# Nanobody substitutions against a TIM barrel protein

The target is a xylose isomerase-like TIM barrel domain-containing protein from Eubacteriales, possibly just one domain of it.

Target: MKVTEVEYIVQWAGEHRSYEQKYKEQICFHMCGLFGMDSINCGLMENYSVEHTAQRLRELCYRAGKYTIGVEPMPYSGLPDVKKAWAVVQAAGCDNAKLLLDSWHCVRADQPLDLSVLEGLPAEKIVST

Starting nanobody: QVQLAESGGGLVQPGGSLRLSCSASGGTFINYAFGWYRQAPGKQRELVASIGKARFGGTNYADSVKGRFTISRDNVEKRVYLEMNNLKPEDTAVYYCNAATYYYDYWGQGTQVTVSS

Folding the sequences together gives this model.
């Protein structure tokens, strides 16, 4: 079995991060070191404003140090689409934050896609899986 | 493309329970988030419960069903469930399964739930 990505960081945008969340973050950073990976993905089920989420993303990026944080949108979450996820990444302004997209669904879509939101995004701020 | 089929609906008395099932075929099941919606006659379709992708995500519930409904997924059998307990007449609706990515989504045809004494 191949390790293809480090475990997701979640619950990182709350006003007060729980002990469990802090511990899971440290495990994720540790696993990156052990497996020689330089990026970690994150997602967020809880819904906050772009401004609030961006501030918490800056804090997460600071904790991540040299590791890159991939911010992944997911329907039914606090980052439900590419537009909000990119707005958060852009507002955070971190060198080590990127928008994570699953390009497999894009390539295999069986219906027309509106990819206009991706036009003008700097390629260096996008990670695809 | 994903095809979704709901089952498990029916007629039940107030206070009763039902378990809805949504089978998914096609596509990569583990990469979709899923939602259960319901639509009563003359009303807008509303999200009742959702569950994230297999690797990431949790569950969310509408306030009207919190504590009574439970969404779950079986990634081996490619099924999503909605366990509905302590059903009330206002839960009467057609229930729809939705499989989504941030690019597109798919809908099932719906299953009727009727809660009536």

The site is mostly loops, including target M74, P75 and Y76, plus helical H105. Numbering is sequential along each chain, not by antibody convention. All structures and outcomes are computed, with no affinity measurements behind them. Each trial modifies, and is compared with, the template: the best design so far.

## Trial 1

Binder Y32 in CDR1 rests against target H105, and G58 in CDR2 grazes target M45. What does Y32L/G58F do?

Prediction: It ranks lower. F58 meets M45, but L32 finds no lasting partner, and binder Y104 loses its hold on H105. Either substitution could be responsible.

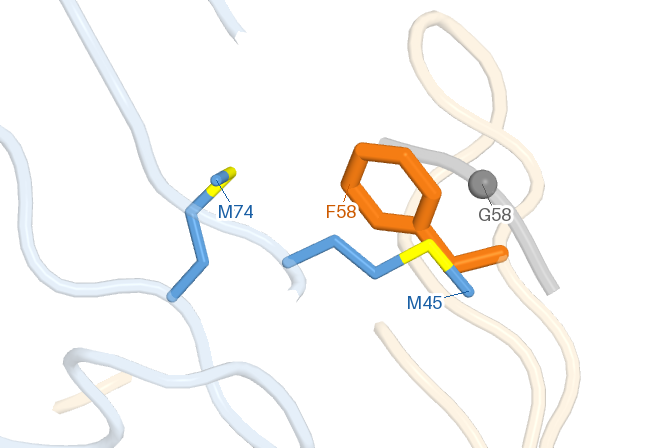
G58F beside target M45 and M74, with the old side chain gray, the new one orange and target residues blue. In every panel, a dashed line is a polar contact in that particular model; the discussion ignores those that don't recur across predictions.

## Trial 2

Binder N31 skims target D102 and H105. Binder Y104 hydrogen-bonds to H105 and touches target A109, Q111 and L113. How does N31E/Y104I fare?

Prediction: It scores below the template. E31 brings negative charge near D102, while I104 keeps only Q111 and L113. Repulsion and the lost hydrogen bond are both plausible costs.

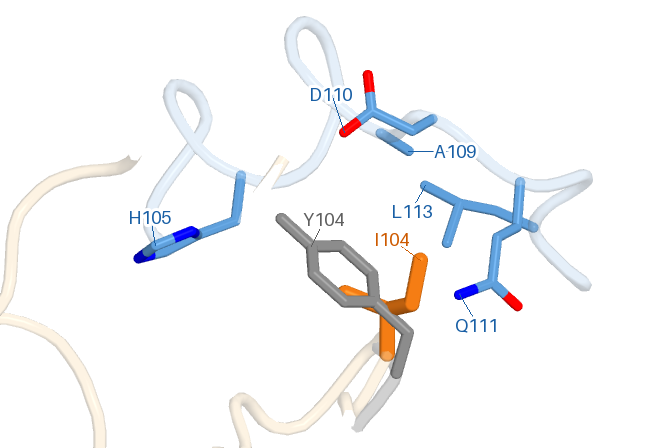
Y104I with target H105, A109, Q111 and L113.

## Trial 3

Binder R55 forms a salt bridge with target E5 and leans on target Y8. What follows from R55Y?

Prediction: The substitution is predicted to destabilize the complex. Y55 makes no consistent contact, so here it apparently gives up a charge pair without compensation.

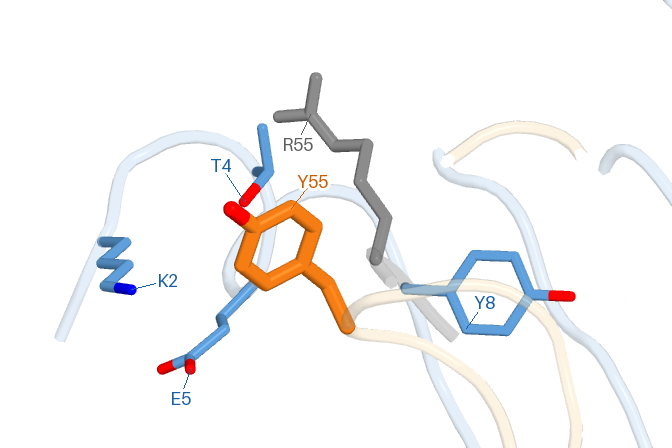
R55Y with target E5 and Y8.

## Trial 4

Binder G58 lies at the edge of target M45. How does G58S compare?

Prediction: It ranks lower, although S58 contacts M45. The loop may need a backbone conformation that glycine adopts most easily, which would also fit trial 1.

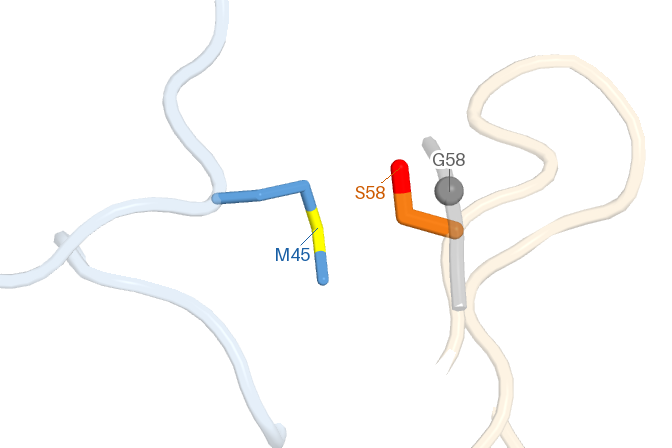
G58S beside target M45.

## Trial 5

In CDR3, binder A100 sits against target P75, and T101 against target H105. What is the effect of A100I/T101D?

Prediction: The design scores far below the template and cannot be placed reliably. Added bulk or charge may disrupt the fit, but there are no dependable contacts to check.

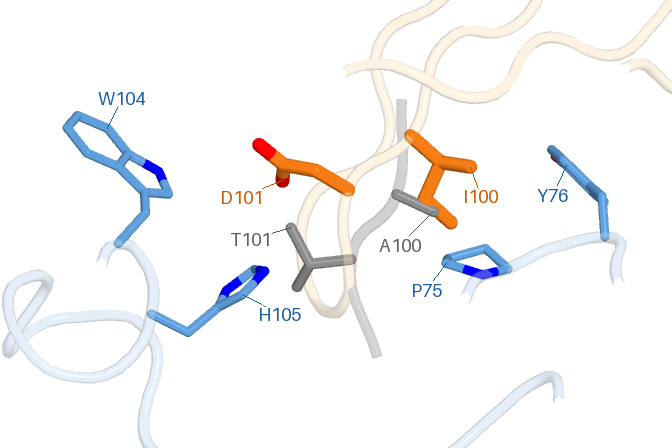
A100I/T101D with target P75, Y76 and H105.

## Trial 6

Binder N98 hydrogen-bonds to target Y76. What happens with N98Y?

Prediction: A large destabilization is expected, and the binding pose becomes uncertain. Binder Y37, L47 and S50 already surround Y76, so another ring probably lacks room.

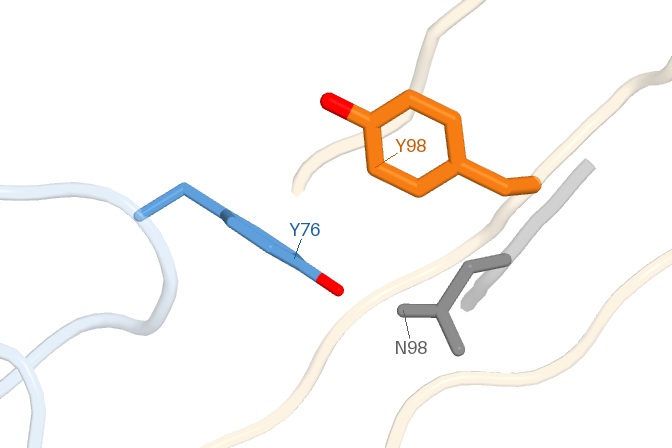
N98Y beside target Y76.

## Trial 7

Binder F56 nestles among target Y8, V10, G43, L44 and M74. Binder G58 and D105 brush target M45 and Q111, respectively. Where does F56Y/G58A/D105G rank?

Prediction: It ranks far lower, without a trustworthy pose. A hydroxyl may suit F56's largely nonpolar pocket poorly, but the other substitutions cloud the cause.

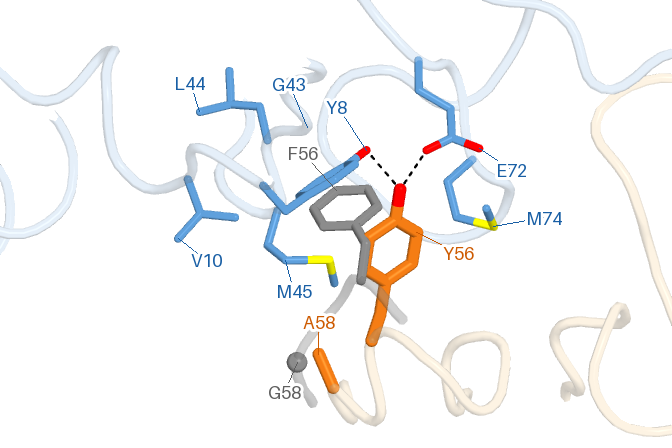
F56Y/G58A with target Y8, V10, G43, L44, M45 and M74.

## Trial 8

Binder N31 lightly contacts target D102 and H105, and binder T101 lies against H105. What does N31Y/T101D do?

Prediction: It scores far below the template, and its placement is unresolved. T101D, shared with trial 5, is a suspect, though it has not been tested alone.

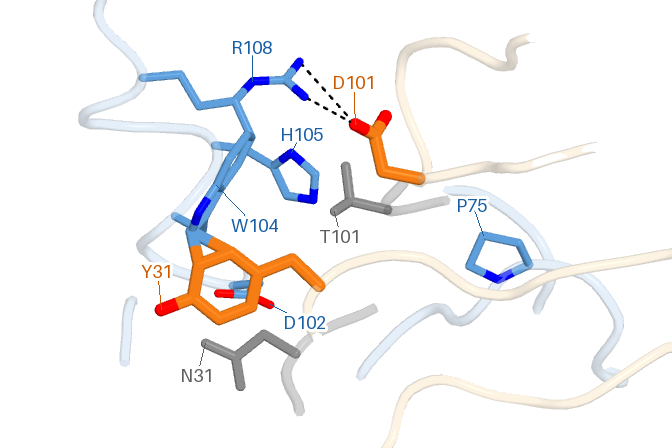
N31Y/T101D with target D102, W104 and H105.

## Trial 9

Binder K53 forms a salt bridge with target E72 and touches target M74. How does K53P fare?

Prediction: It ranks higher and becomes the template. P53 keeps M74 but gives up the salt bridge, while binder F56 gains target S77 and some CDR3 contacts drop away. The contacts do not clearly explain the gain; proline may stiffen CDR2 in a useful shape.

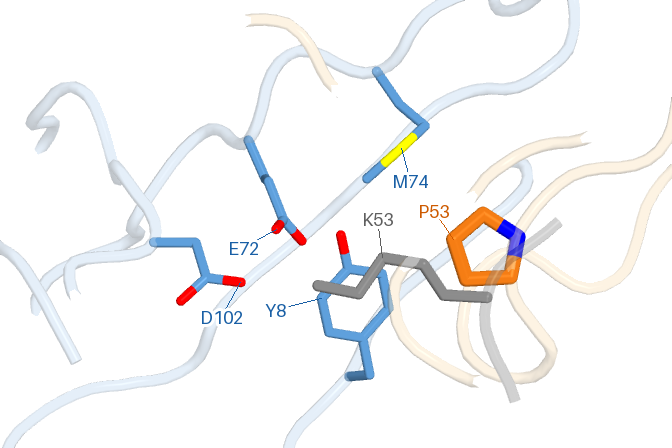
K53P with target E72 and M74.

## Trial 10

Binder G52 and T59 both make only glancing contact with target M45. What follows from G52L/T59W?

Prediction: The pair is predicted to stabilize the complex and is carried forward. L52 reaches target M45, M74, Y76 and S77, while W59 stays peripheral. Filling nonpolar space may help, but neither substitution is isolated.

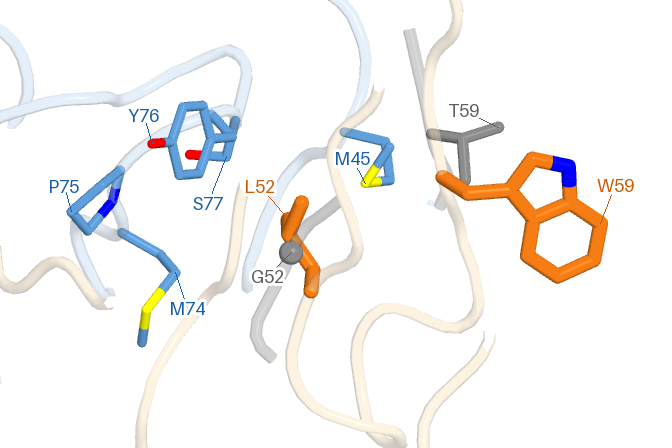
G52L/T59W with target M45, M74, Y76 and S77.

## Trial 11

Binder T28 grazes target W104. In this template, binder R55 touches target Y8 and pairs with target E72. How does T28I/R55Y compare?

Prediction: It scores about level, so the template stays. I28 settles against W104, and Y55 contacts target T4 and Y8 and hydrogen-bonds to E72. Unlike in trial 3, tyrosine finds partners, perhaps because K53 no longer occupies E72.

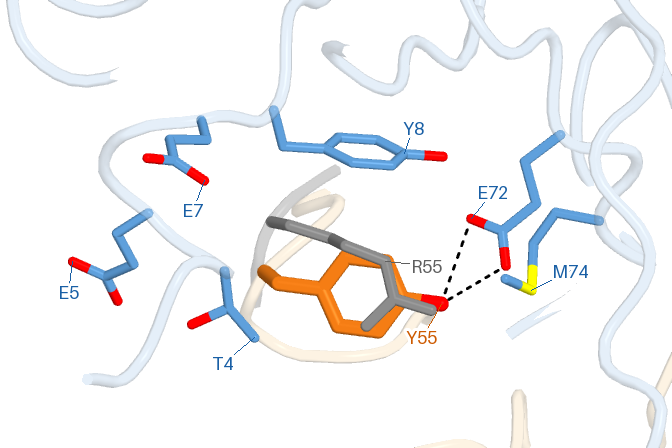
R55Y with target T4, Y8 and E72.

## Trial 12

Binder T28, A100 and T101 adjoin target W104, P75 and H105, respectively. What does T28I/A100I/T101D do?

Prediction: It ranks lower. I28 meets W104, I100 extends to target Y76, and D101 hydrogen-bonds to H105. These added contacts do not explain the decline; crowding or the cost of burying a charge might.

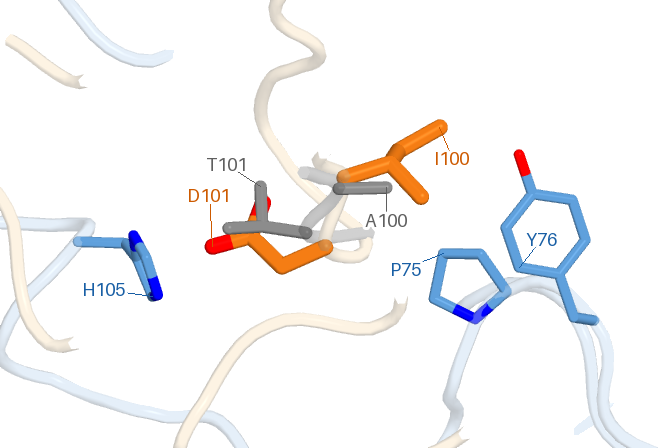
A100I/T101D with target P75, Y76 and H105.

## Trial 13

Binder L52 contacts target M45, M74, Y76 and S77. What is the effect of L52A?

Prediction: The ranking is essentially unchanged, and the template keeps L52. A52 retains only M45, so leucine's reach seems dispensable. The gain in trial 10 may instead reflect replacing glycine, or adding W59.

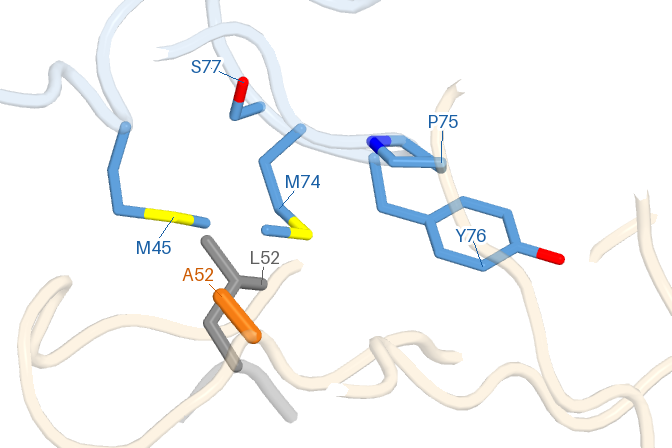
L52A with target M45, M74, Y76 and S77.

## Trial 14

Binder N31 skims target M74, D102 and H105, and binder D105 skims target Q111. Binder R55 contacts target Y8 and E72. Where does N31Y/R55Y/D105N rank?

Prediction: It scores above the template and replaces it. Y55 lies against Y8 and hydrogen-bonds to E72, Y31 brushes target K2 and M74, and N105 has no persistent partner. Removing a negative charge near target D110 might also help, but the credit cannot be divided.

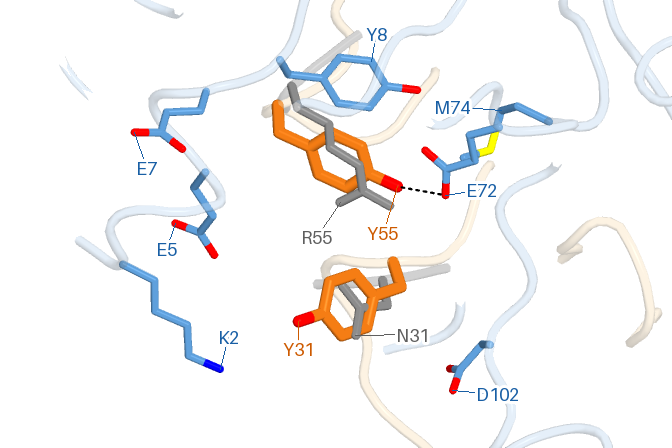
N31Y/R55Y with target K2, Y8, E72 and M74.

## Trial 15

Binder Y55 touches target Y8 and hydrogen-bonds to target E72, while binder W59 grazes target M45. What happens with Y55R/W59T?

Prediction: The double reversion ranks lower and is dropped. R55 restores the E72 salt bridge and T59 remains marginal, but binder L52 loses target M74 and F56 loses M45. Either aromatic residue may support CDR2 packing.

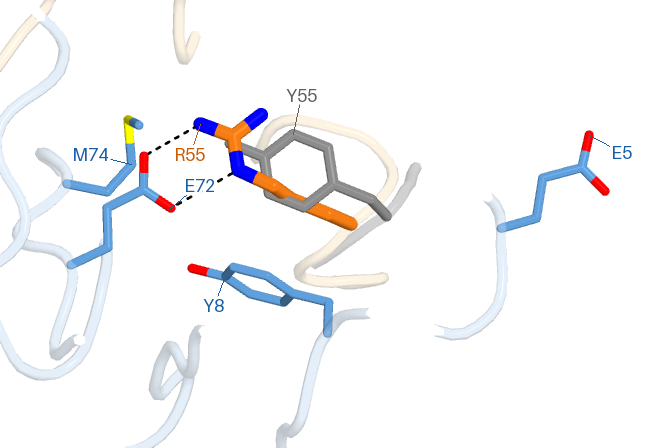
Y55R with target Y8 and E72.

## What the predictions favor

The best design comes from trial 14 and carries N31Y/G52L/K53P/R55Y/T59W/D105N. It ranks far above the start, with a confidently modelled interface.

Final nanobody: QVQLAESGGGLVQPGGSLRLSCSASGGTFIYYAFGWYRQAPGKQRELVASILPAYFGGWNYADSVKGRFTISRDNVEKRVYLEMNNLKPEDTAVYYCNAATYYYNYWGQGTQVTVSS

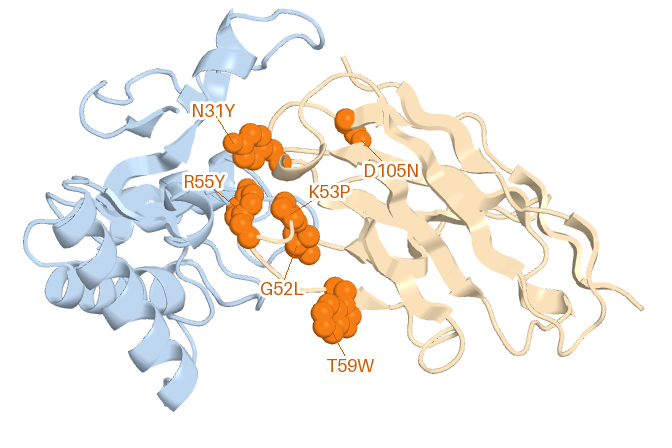
The final complex, with the target pale blue, the binder pale orange and side chains that differ from the start as orange spheres.

The predictions favor enclosing target Y76 with binder Y37, L47 and S50, with hydrogen bonds from Y37, N60 and a compact N98. Around target M45 and M74, they favor a largely nonpolar CDR2: proline at 53, phenylalanine at 56, and leucine or alanine at 52, with glycine kept at 58. Tyrosine at binder 55 suits target Y8 and E72 in the remodelled loop, but not in the starting one.

In CDR3, the favored design keeps small, uncharged A100 and T101 against target P75 and H105. Binder Y102 contacts target P73, V82 and L101, and binder Y104 hydrogen-bonds to the H105 backbone.

The predictions argue against a bulky ring at binder 98 and against replacing G58. Less certainly, since these were tested only in combinations, they disfavor acidic residues at binder 31 or 101, extra bulk at 100, a hydroxyl at 56, and aliphatic replacements for binder Y32 or Y104.